Antibody Fv designs against Ditylenchus glutathione transferase

Target, glutathione transferase from Ditylenchus: MRARTGLAGKDDWEQAKVDEFADFHKDVQSKFHDFIFPADMAKSPEMASGAMKVAEEMFPYYERQLNTSADSGLLFPSITWADFAVADFFETIQQAYPIMWAGFPKLEEYRNKVHSLPQLSGYLHQRKVTPN

Starting Fv, numbered sequentially along each chain (H: marks heavy, L: light, and target residues have no prefix): VH: DVQLQESGPSLVKPSQTLSLTCSVTGDSVTSGSWSWIRKFPGNRLEYMGFVDFSGDTYYNPSLKSRISITRDTSKNQYYLDLNSVTTEDTATYYCANKRLDYWGQGTLVTVSA VL: DIVLTQSPATLSVTPGNSVSLSCRASQSVDFLLHWYQQKSHESPRLLIKYASLLESGIPSRFSGSGSGTDFTLSINSVETEDFGMYFCQQSLSNPYTFGGGTKLEIK

A model of the two together, with the target as the first chain:
Amino acid sequence: MRARTGLAGKDDWEQAKVDEFADFHKDVQSKFHDFIFPADMAKSPEMASGAMKVAEEMFPYYERQLNTSADSGLLFPSITWADFAVADFFETIQQAYPIMWAGFPKLEEYRNKVHSLPQLSGYLHQRKVTPN
Amino acid sequence: DVQLQESGPSLVKPSQTLSLTCSVTGDSVTSGSWSWIRKFPGNRLEYMGFVDFSGDTYYNPSLKSRISITRDTSKNQYYLDLNSVTTEDTATYYCANKRLDYWGQGTLVTVSA
Amino acid sequence: DIVLTQSPATLSVTPGNSVSLSCRASQSVDFLLHWYQQKSHESPRLLIKYASLLESGIPSRFSGSGSGTDFTLSINSVETEDFGMYFCQQSLSNPYTFGGGTKLEIK
């Protein structure tokens, strides 16, 4: 799927790095799962503090990846599906724990940048028309 | 683990620039965000500022144009420059990561004529 | 700047007894409040992050609570190694600020 969408990366090396980063991203989502879901769950101060601890452990890896591709302001030199997957997850974090961005202003900027990209609507359109 | 160590002069004359070095081991200076904190006589702590992973700086407004925090990636060090010092800048200076869970041992800098 | 006011300034305690240290913020810092210990001739050591999260390697007799403007560091059954200075610090907004400290000393 990812290798055939034009958002997988420019070459075999970049595609492999995108796939490796996707595995990291799934681990982050897993560590956050019980702090966020079910979506209507009341969030206690203790849950908020716990979510921030996960962010402190894991979010620096997003920052390091952005720094390796600073010229693009994206996770990789070209836009990839990883940018949309990560920005979508960061929006979920925003809805659950808006205070979290006080510690990660560059990731907040990144989320906002990706959500403003015209390629996002194209990505969402392709995803919706794919039969499940 | 990350280790931090301050180095620099222990005595600086008024109006001069206080220049300190923090040597970082166990992490790359470009993979983290790095701070300077000082403790005045009387146990008052002041967060001076930090340089983030991308090289952008965030300074305490009370220090405005007097402070500069820079990095040297080849030496894995970051620096504090505080210009136009007065005796009120006498303090123990600490380097630390931005989240303040790793600290150097601190270095006392006295500003005196 | 967000001002953090710690009280009491000095707290005398007999080892084995429990104590609580207060930190009050001039405006809400949500849960972005942290606690540090500094013993004589040492660097500060992080004890509690985000009001209530105990750092790795810190004894479980330390605990933190509170949110918004009122925060408490508690030490259950104080030990002789616990004497020293305690500081709170907020990380909501620049500049980050510290409280004035509480000195914990033997009674």

All structures and binding effects here are computed predictions, not measurements.

Design 1. The substitutions are H:phenylalanine 53 to arginine, L:phenylalanine 31 to tyrosine and L:leucine 92 to phenylalanine. All told, this variant is predicted to bind much more weakly than the starting Fv, our template. In the template, H:Phe53 lies against Glu63, Asn67 and Lys106, L:Phe31 against Ala48, Ser49, Met52 and Ile99, and L:Leu92 against Ile99. The variant has no reliable docking, so we cannot tell whether the added charge, hydroxyl or bulk is responsible.

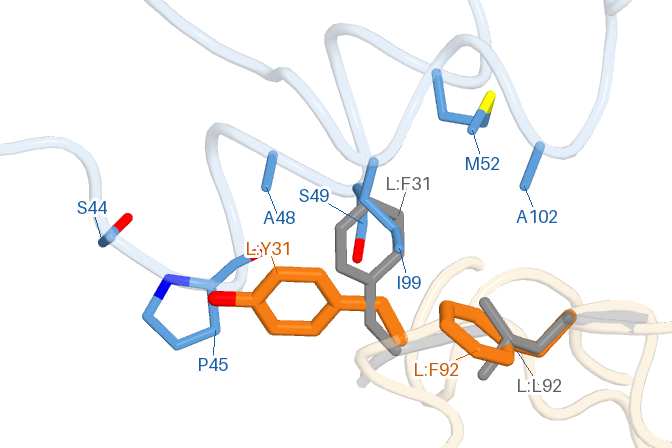
L:Phe31 to tyrosine and L:Leu92 to phenylalanine near Met52 and Ile99, overlaid on the template's pose, with old side chains gray, new ones orange and target residues blue. Here and below, any dashes link polar atoms that lie close in one sampled model; some don't hold up in repeat predictions, and the text doesn't count them.

Design 2. For H:aspartate 52 to tyrosine, H:aspartate 56 to tryptophan and L:tyrosine 50 to lysine, predicted binding is lower. The template's CDR-H2 aspartates form salt bridges with Lys106, while L:Tyr50 rests on Ser49, Met52 and Glu56 and hydrogen-bonds to Ser49 and Glu56. The variant docks differently: H:Tyr52 reaches Asp23, Phe24 and Asp27, H:Trp56 meets Phe24, Glu57, Met58 and Tyr61, and L:Lys50 finds no lasting partner. The new aromatic contacts apparently do not repay what is lost.

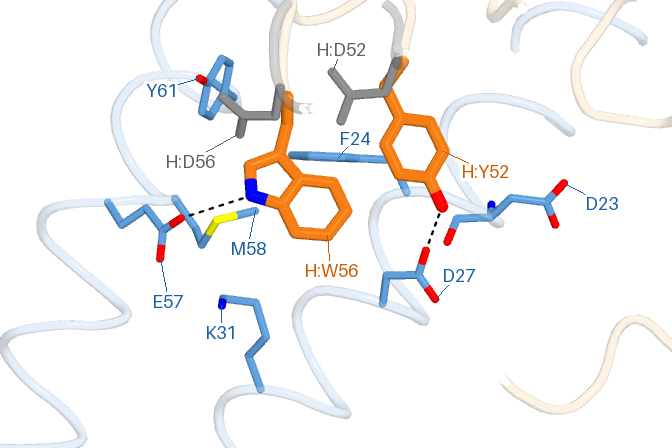
H:Asp52 to tyrosine and H:Asp56 to tryptophan near Asp23, Phe24 and Tyr61, with the template overlaid on the new pose.

Design 3. With H:phenylalanine 53 to histidine, L:tyrosine 50 to serine and L:leucine 92 to valine, one would expect much weaker binding than the template's. No convincing complex emerges. Each replacement offers less nonpolar surface, against Glu63 and Lys106, Met52, and Ile99 respectively, but their effects cannot be separated.

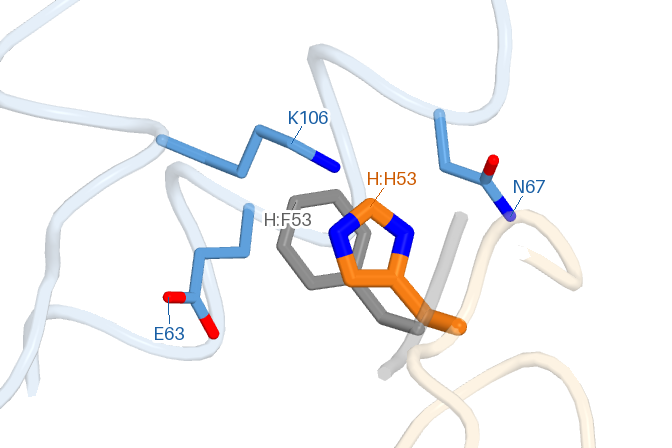
H:Phe53 to histidine beside Glu63, Asn67 and Lys106, overlaid on the template's pose.

Design 4. After H:lysine 98 to serine, L:tyrosine 50 to asparagine and L:leucine 53 to serine, modelled binding strength seems far lower than the template's. H:Lys98 normally hydrogen-bonds to the Gly103 backbone, and L:Leu53 sits beside L:Tyr50, covering Ser49 and Lys53. Short polar side chains probably cannot span these gaps, and the model finds no settled orientation.

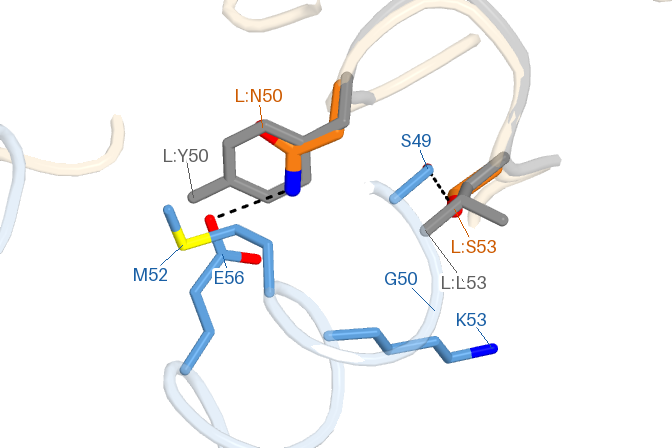
L:Tyr50 to asparagine and L:Leu53 to serine near Ser49, Met52, Lys53 and Glu56.

Design 5. The binder bearing L:aspartate 30 to tyrosine, L:leucine 32 to phenylalanine and L:leucine 53 to isoleucine is predicted to engage the target about as tightly as the template does. L:Tyr30 and L:Ile53 keep their predecessors' partners, while L:Phe32 extends from Ile99 to Met52 and Ala102. Elsewhere, the hydrogen bond from H:Lys98 to Gly103 and the salt bridge from L:Lys49 to Glu56 disappear, perhaps cancelling the extra packing. The template stays.

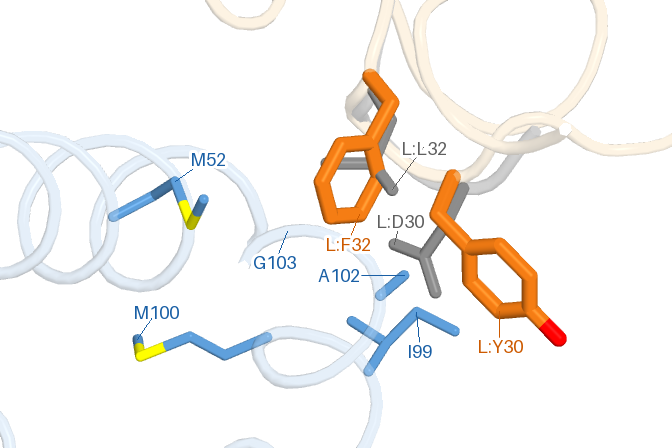
L:Leu32 to phenylalanine and L:Asp30 to tyrosine near Met52, Ile99 and Ala102.

Design 6. Here L:leucine 32 to phenylalanine comes alone. All told, the variant is computed to bind much more weakly. Leucine touched Ile99, but the ring now yields no trustworthy pose. Since it was accommodated in design 5, its fit presumably depends on the surrounding residues.

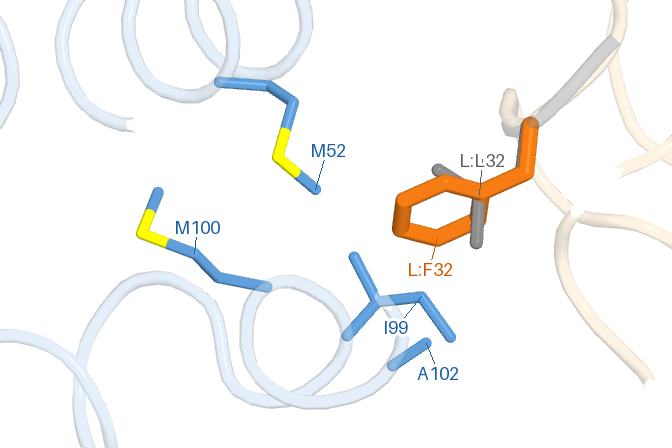
L:Leu32 to phenylalanine near Met52, Ile99 and Ala102, overlaid on the template's pose.

Design 7. For H:valine 29 to isoleucine, predicted binding is essentially steady. Neither side chain makes persistent contact from this CDR-H1 position, so the extra carbon seems to have nothing to work with. The template keeps valine.

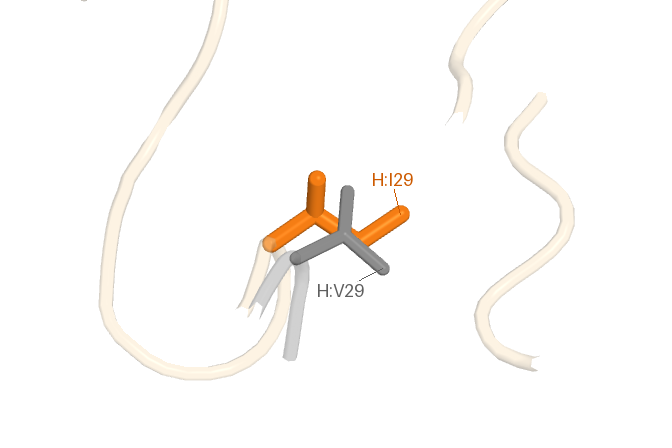
H:Val29 to isoleucine, with no target residue close enough to draw.

Design 8. One would expect the variant with H:aspartate 56 to glycine, H:arginine 99 to histidine and L:leucine 92 to isoleucine to bind far more weakly than the template. Glycine gives up the carboxylate facing Lys106, histidine lacks arginine's reach toward Glu56, and isoleucine reshapes the contact with Ile99. Any of these might explain why no dependable complex forms.

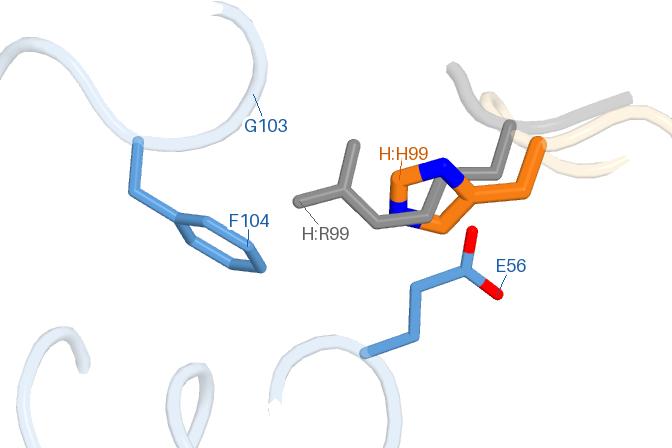
H:Arg99 to histidine near Glu56, Gly103 and Phe104.

Design 9. With H:serine 31 to tyrosine, H:aspartate 52 to valine and H:lysine 98 to histidine, computed binding strength seems far below the template's. H:Ser31 only grazed Arg64, and the docking is too uncertain to place its replacement. Valine cannot pair with Lys106, and histidine may fall short of Gly103, though neither change is isolated here.

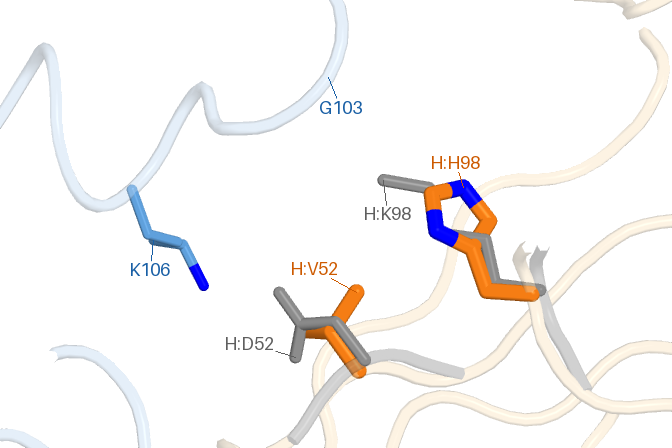
H:Lys98 to histidine and H:Asp52 to valine near Gly103 and Lys106, overlaid on the template's pose.

Design 10. The binder bearing only L:tyrosine 50 to valine is predicted to engage the target far less tightly than the template, and has no well-defined pose. Valine offers neither a broad ring to lay over Ser49 and Met52 nor a hydroxyl for Glu56. That loss may also have contributed when lysine, serine and asparagine occupied this CDR-L2 position.

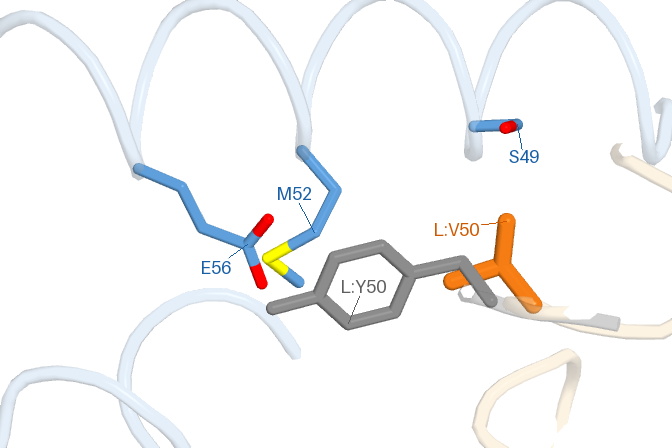
L:Tyr50 to valine beside Ser49, Met52 and Glu56.

Design 11. The substitution is L:leucine 92 to asparagine, and all told, the variant is expected to bind much more weakly. An amide is a poor partner for Ile99, which this CDR-L3 leucine touches, and the docking becomes unreliable. Phenylalanine, valine and isoleucine also appeared in much weaker combinations, so shape may matter as well as hydrophobicity.

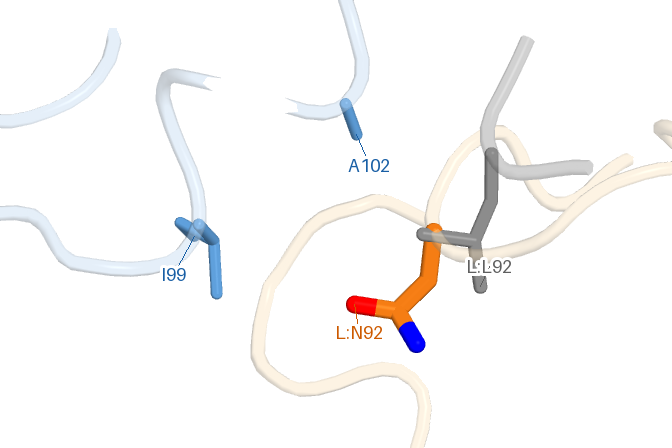
L:Leu92 to asparagine near Ile99 and Ala102.

Design 12. For L:aspartate 30 to tyrosine, L:serine 52 to tyrosine and L:leucine 53 to isoleucine, predicted binding is higher, and this becomes the template. L:Ser52 merely brushed Ser49, whereas L:Tyr52 lies along the helix at Pro45, Glu46 and Ser49, and framework L:Ser67 now meets Pro45. L:Tyr30 stays on Ile99, and L:Ile53 keeps Lys53 but leaves Ser49. The wider footprint is a plausible source of the gain, although L:Tyr52 is never tested alone. H:Lys98 lets go of Gly103 and L:Leu92 of Ile99, so neither contact seems indispensable here.

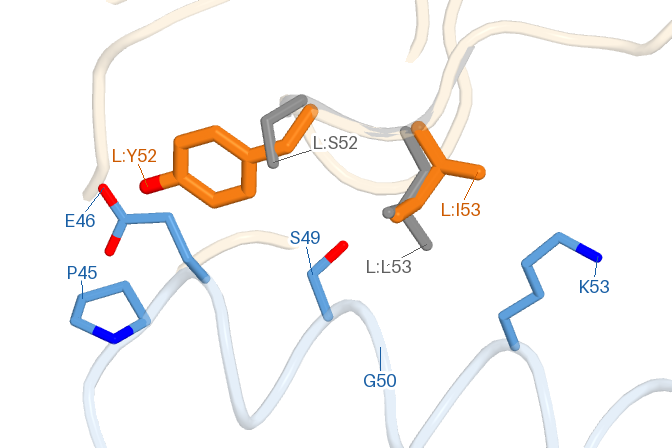
L:Leu53 to isoleucine and L:Ser52 to tyrosine near Pro45, Glu46, Ser49 and Lys53.

Design 13. With H:glycine 32 to aspartate, H:tryptophan 34 to valine and L:leucine 32 to phenylalanine, one would expect tighter binding than the template's, and all three are carried forward. H:Asp32 forms a salt bridge with Arg64, where glycine had no stable contact. L:Phe32 again adds Met52 and Ala102 to Ile99, with L:Tyr30 and L:Ile53 present as in design 5. Neither tryptophan nor valine at H:34 holds the target, but H:Val29 now settles against Pro60, Tyr61 and Arg64, suggesting that CDR-H1 has shifted. The credit cannot be divided among the substitutions.

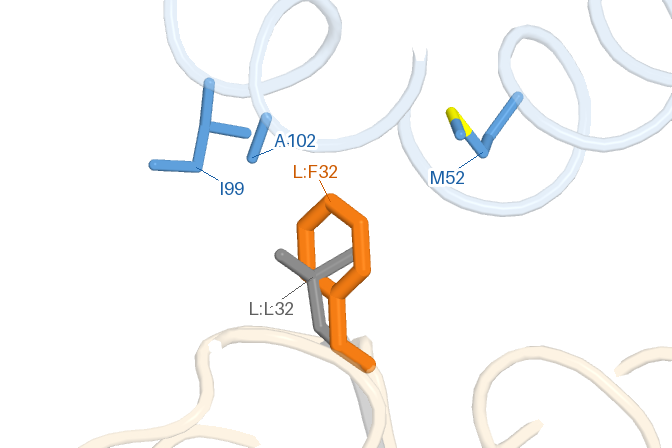
L:Leu32 to phenylalanine beside Met52, Ile99 and Ala102.

Design 14. For H:aspartate 52 to asparagine, modelled binding strength seems far lower than the template's, so aspartate stays. The salt bridge with Lys106 dwindles to a glancing contact. Because asparagine is nearly the same size, the charge is probably what counts, consistent with the weaker designs carrying tyrosine or valine here.

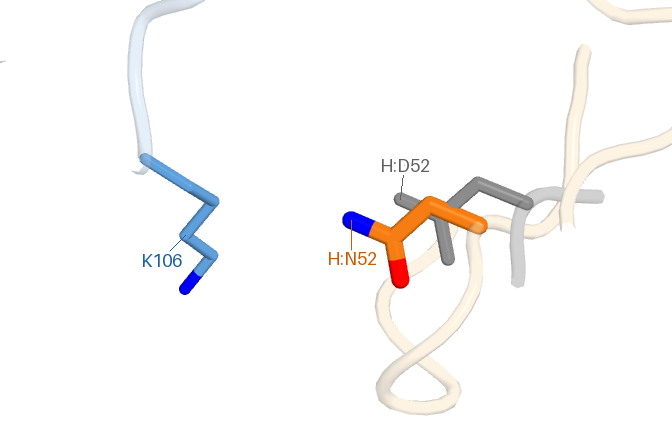
H:Asp52 to asparagine beside Lys106.

Design 15. The binder bearing H:serine 33 to glutamate is predicted to engage the target more tightly than the template does, and replaces it. Serine scarcely reached Arg64, while the longer, charged glutamate joins H:Asp32 in pairing with it. H:Thr30 also gains Pro60, and L:Tyr50 gains Lys53. This substitution earns the credit alone, most likely because arginine's broad guanidinium can serve neighbouring carboxylates.

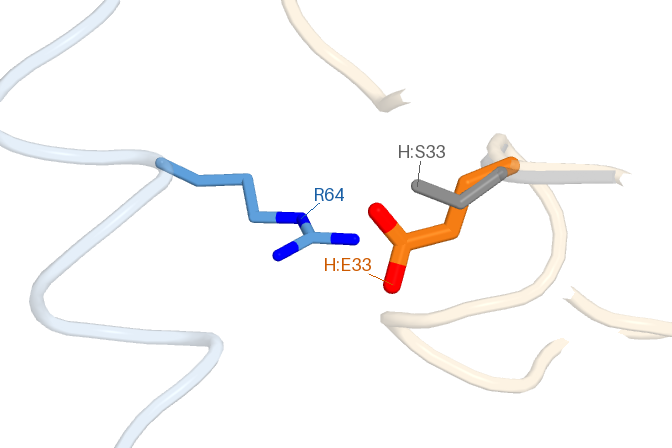
H:Ser33 to glutamate beside Arg64.

Design 15 is the best overall, with a confidently modelled interface and much stronger predicted binding than the starting Fv. It carries the substitutions from designs 12, 13 and 15.

Final sequence: VH: DVQLQESGPSLVKPSQTLSLTCSVTGDSVTSDEVSWIRKFPGNRLEYMGFVDFSGDTYYNPSLKSRISITRDTSKNQYYLDLNSVTTEDTATYYCANKRLDYWGQGTLVTVSA VL: DIVLTQSPATLSVTPGNSVSLSCRASQSVYFFLHWYQQKSHESPRLLIKYAYILESGIPSRFSGSGSGTDFTLSINSVETEDFGMYFCQQSLSNPYTFGGGTKLEIK

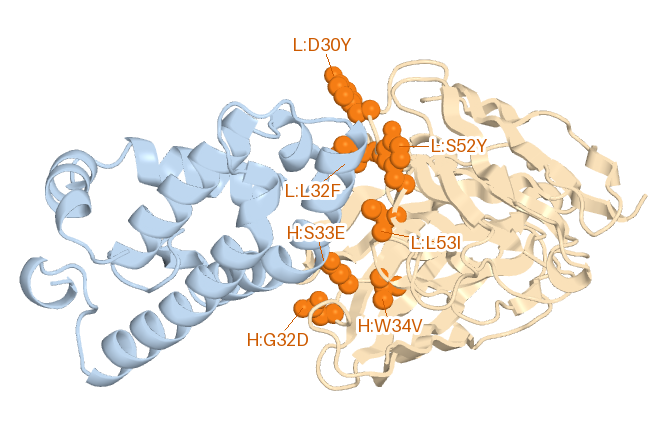
The final complex, with the target pale blue, the binder pale orange and side chains that differ from the start as orange spheres.

The predictions favor a heavy chain that meets this target's basic residues with carboxylates: H:Asp52 and H:Asp56 for Lys106, and H:Asp32 and H:Glu33 for Arg64. Nonpolar side chains flank these pairs, with H:Phe53 against Glu63, Arg64, Asn67 and Lys106, and H:Val29 against Pro60 and Tyr61. In the final model, Glu56 takes positive partners, H:Arg99 and L:Lys49, while Lys53 pairs with L:Glu55. H:Asp101 lies near Glu56, a possible repulsion that remains untested.

On the light chain, the predictions favor aromatic cover. L:Tyr50 spans Ser49 to Glu56 and hydrogen-bonds to both, L:Tyr52 extends the interface to Pro45, and L:Tyr30, L:Phe31 and L:Phe32 gather around Ile99, the phenylalanines also reaching Met52. The changes to avoid are neutralizing H:Asp52, shrinking L:Tyr50 and, at least in the starting Fv, making L:Leu92 polar or introducing L:Phe32 by itself.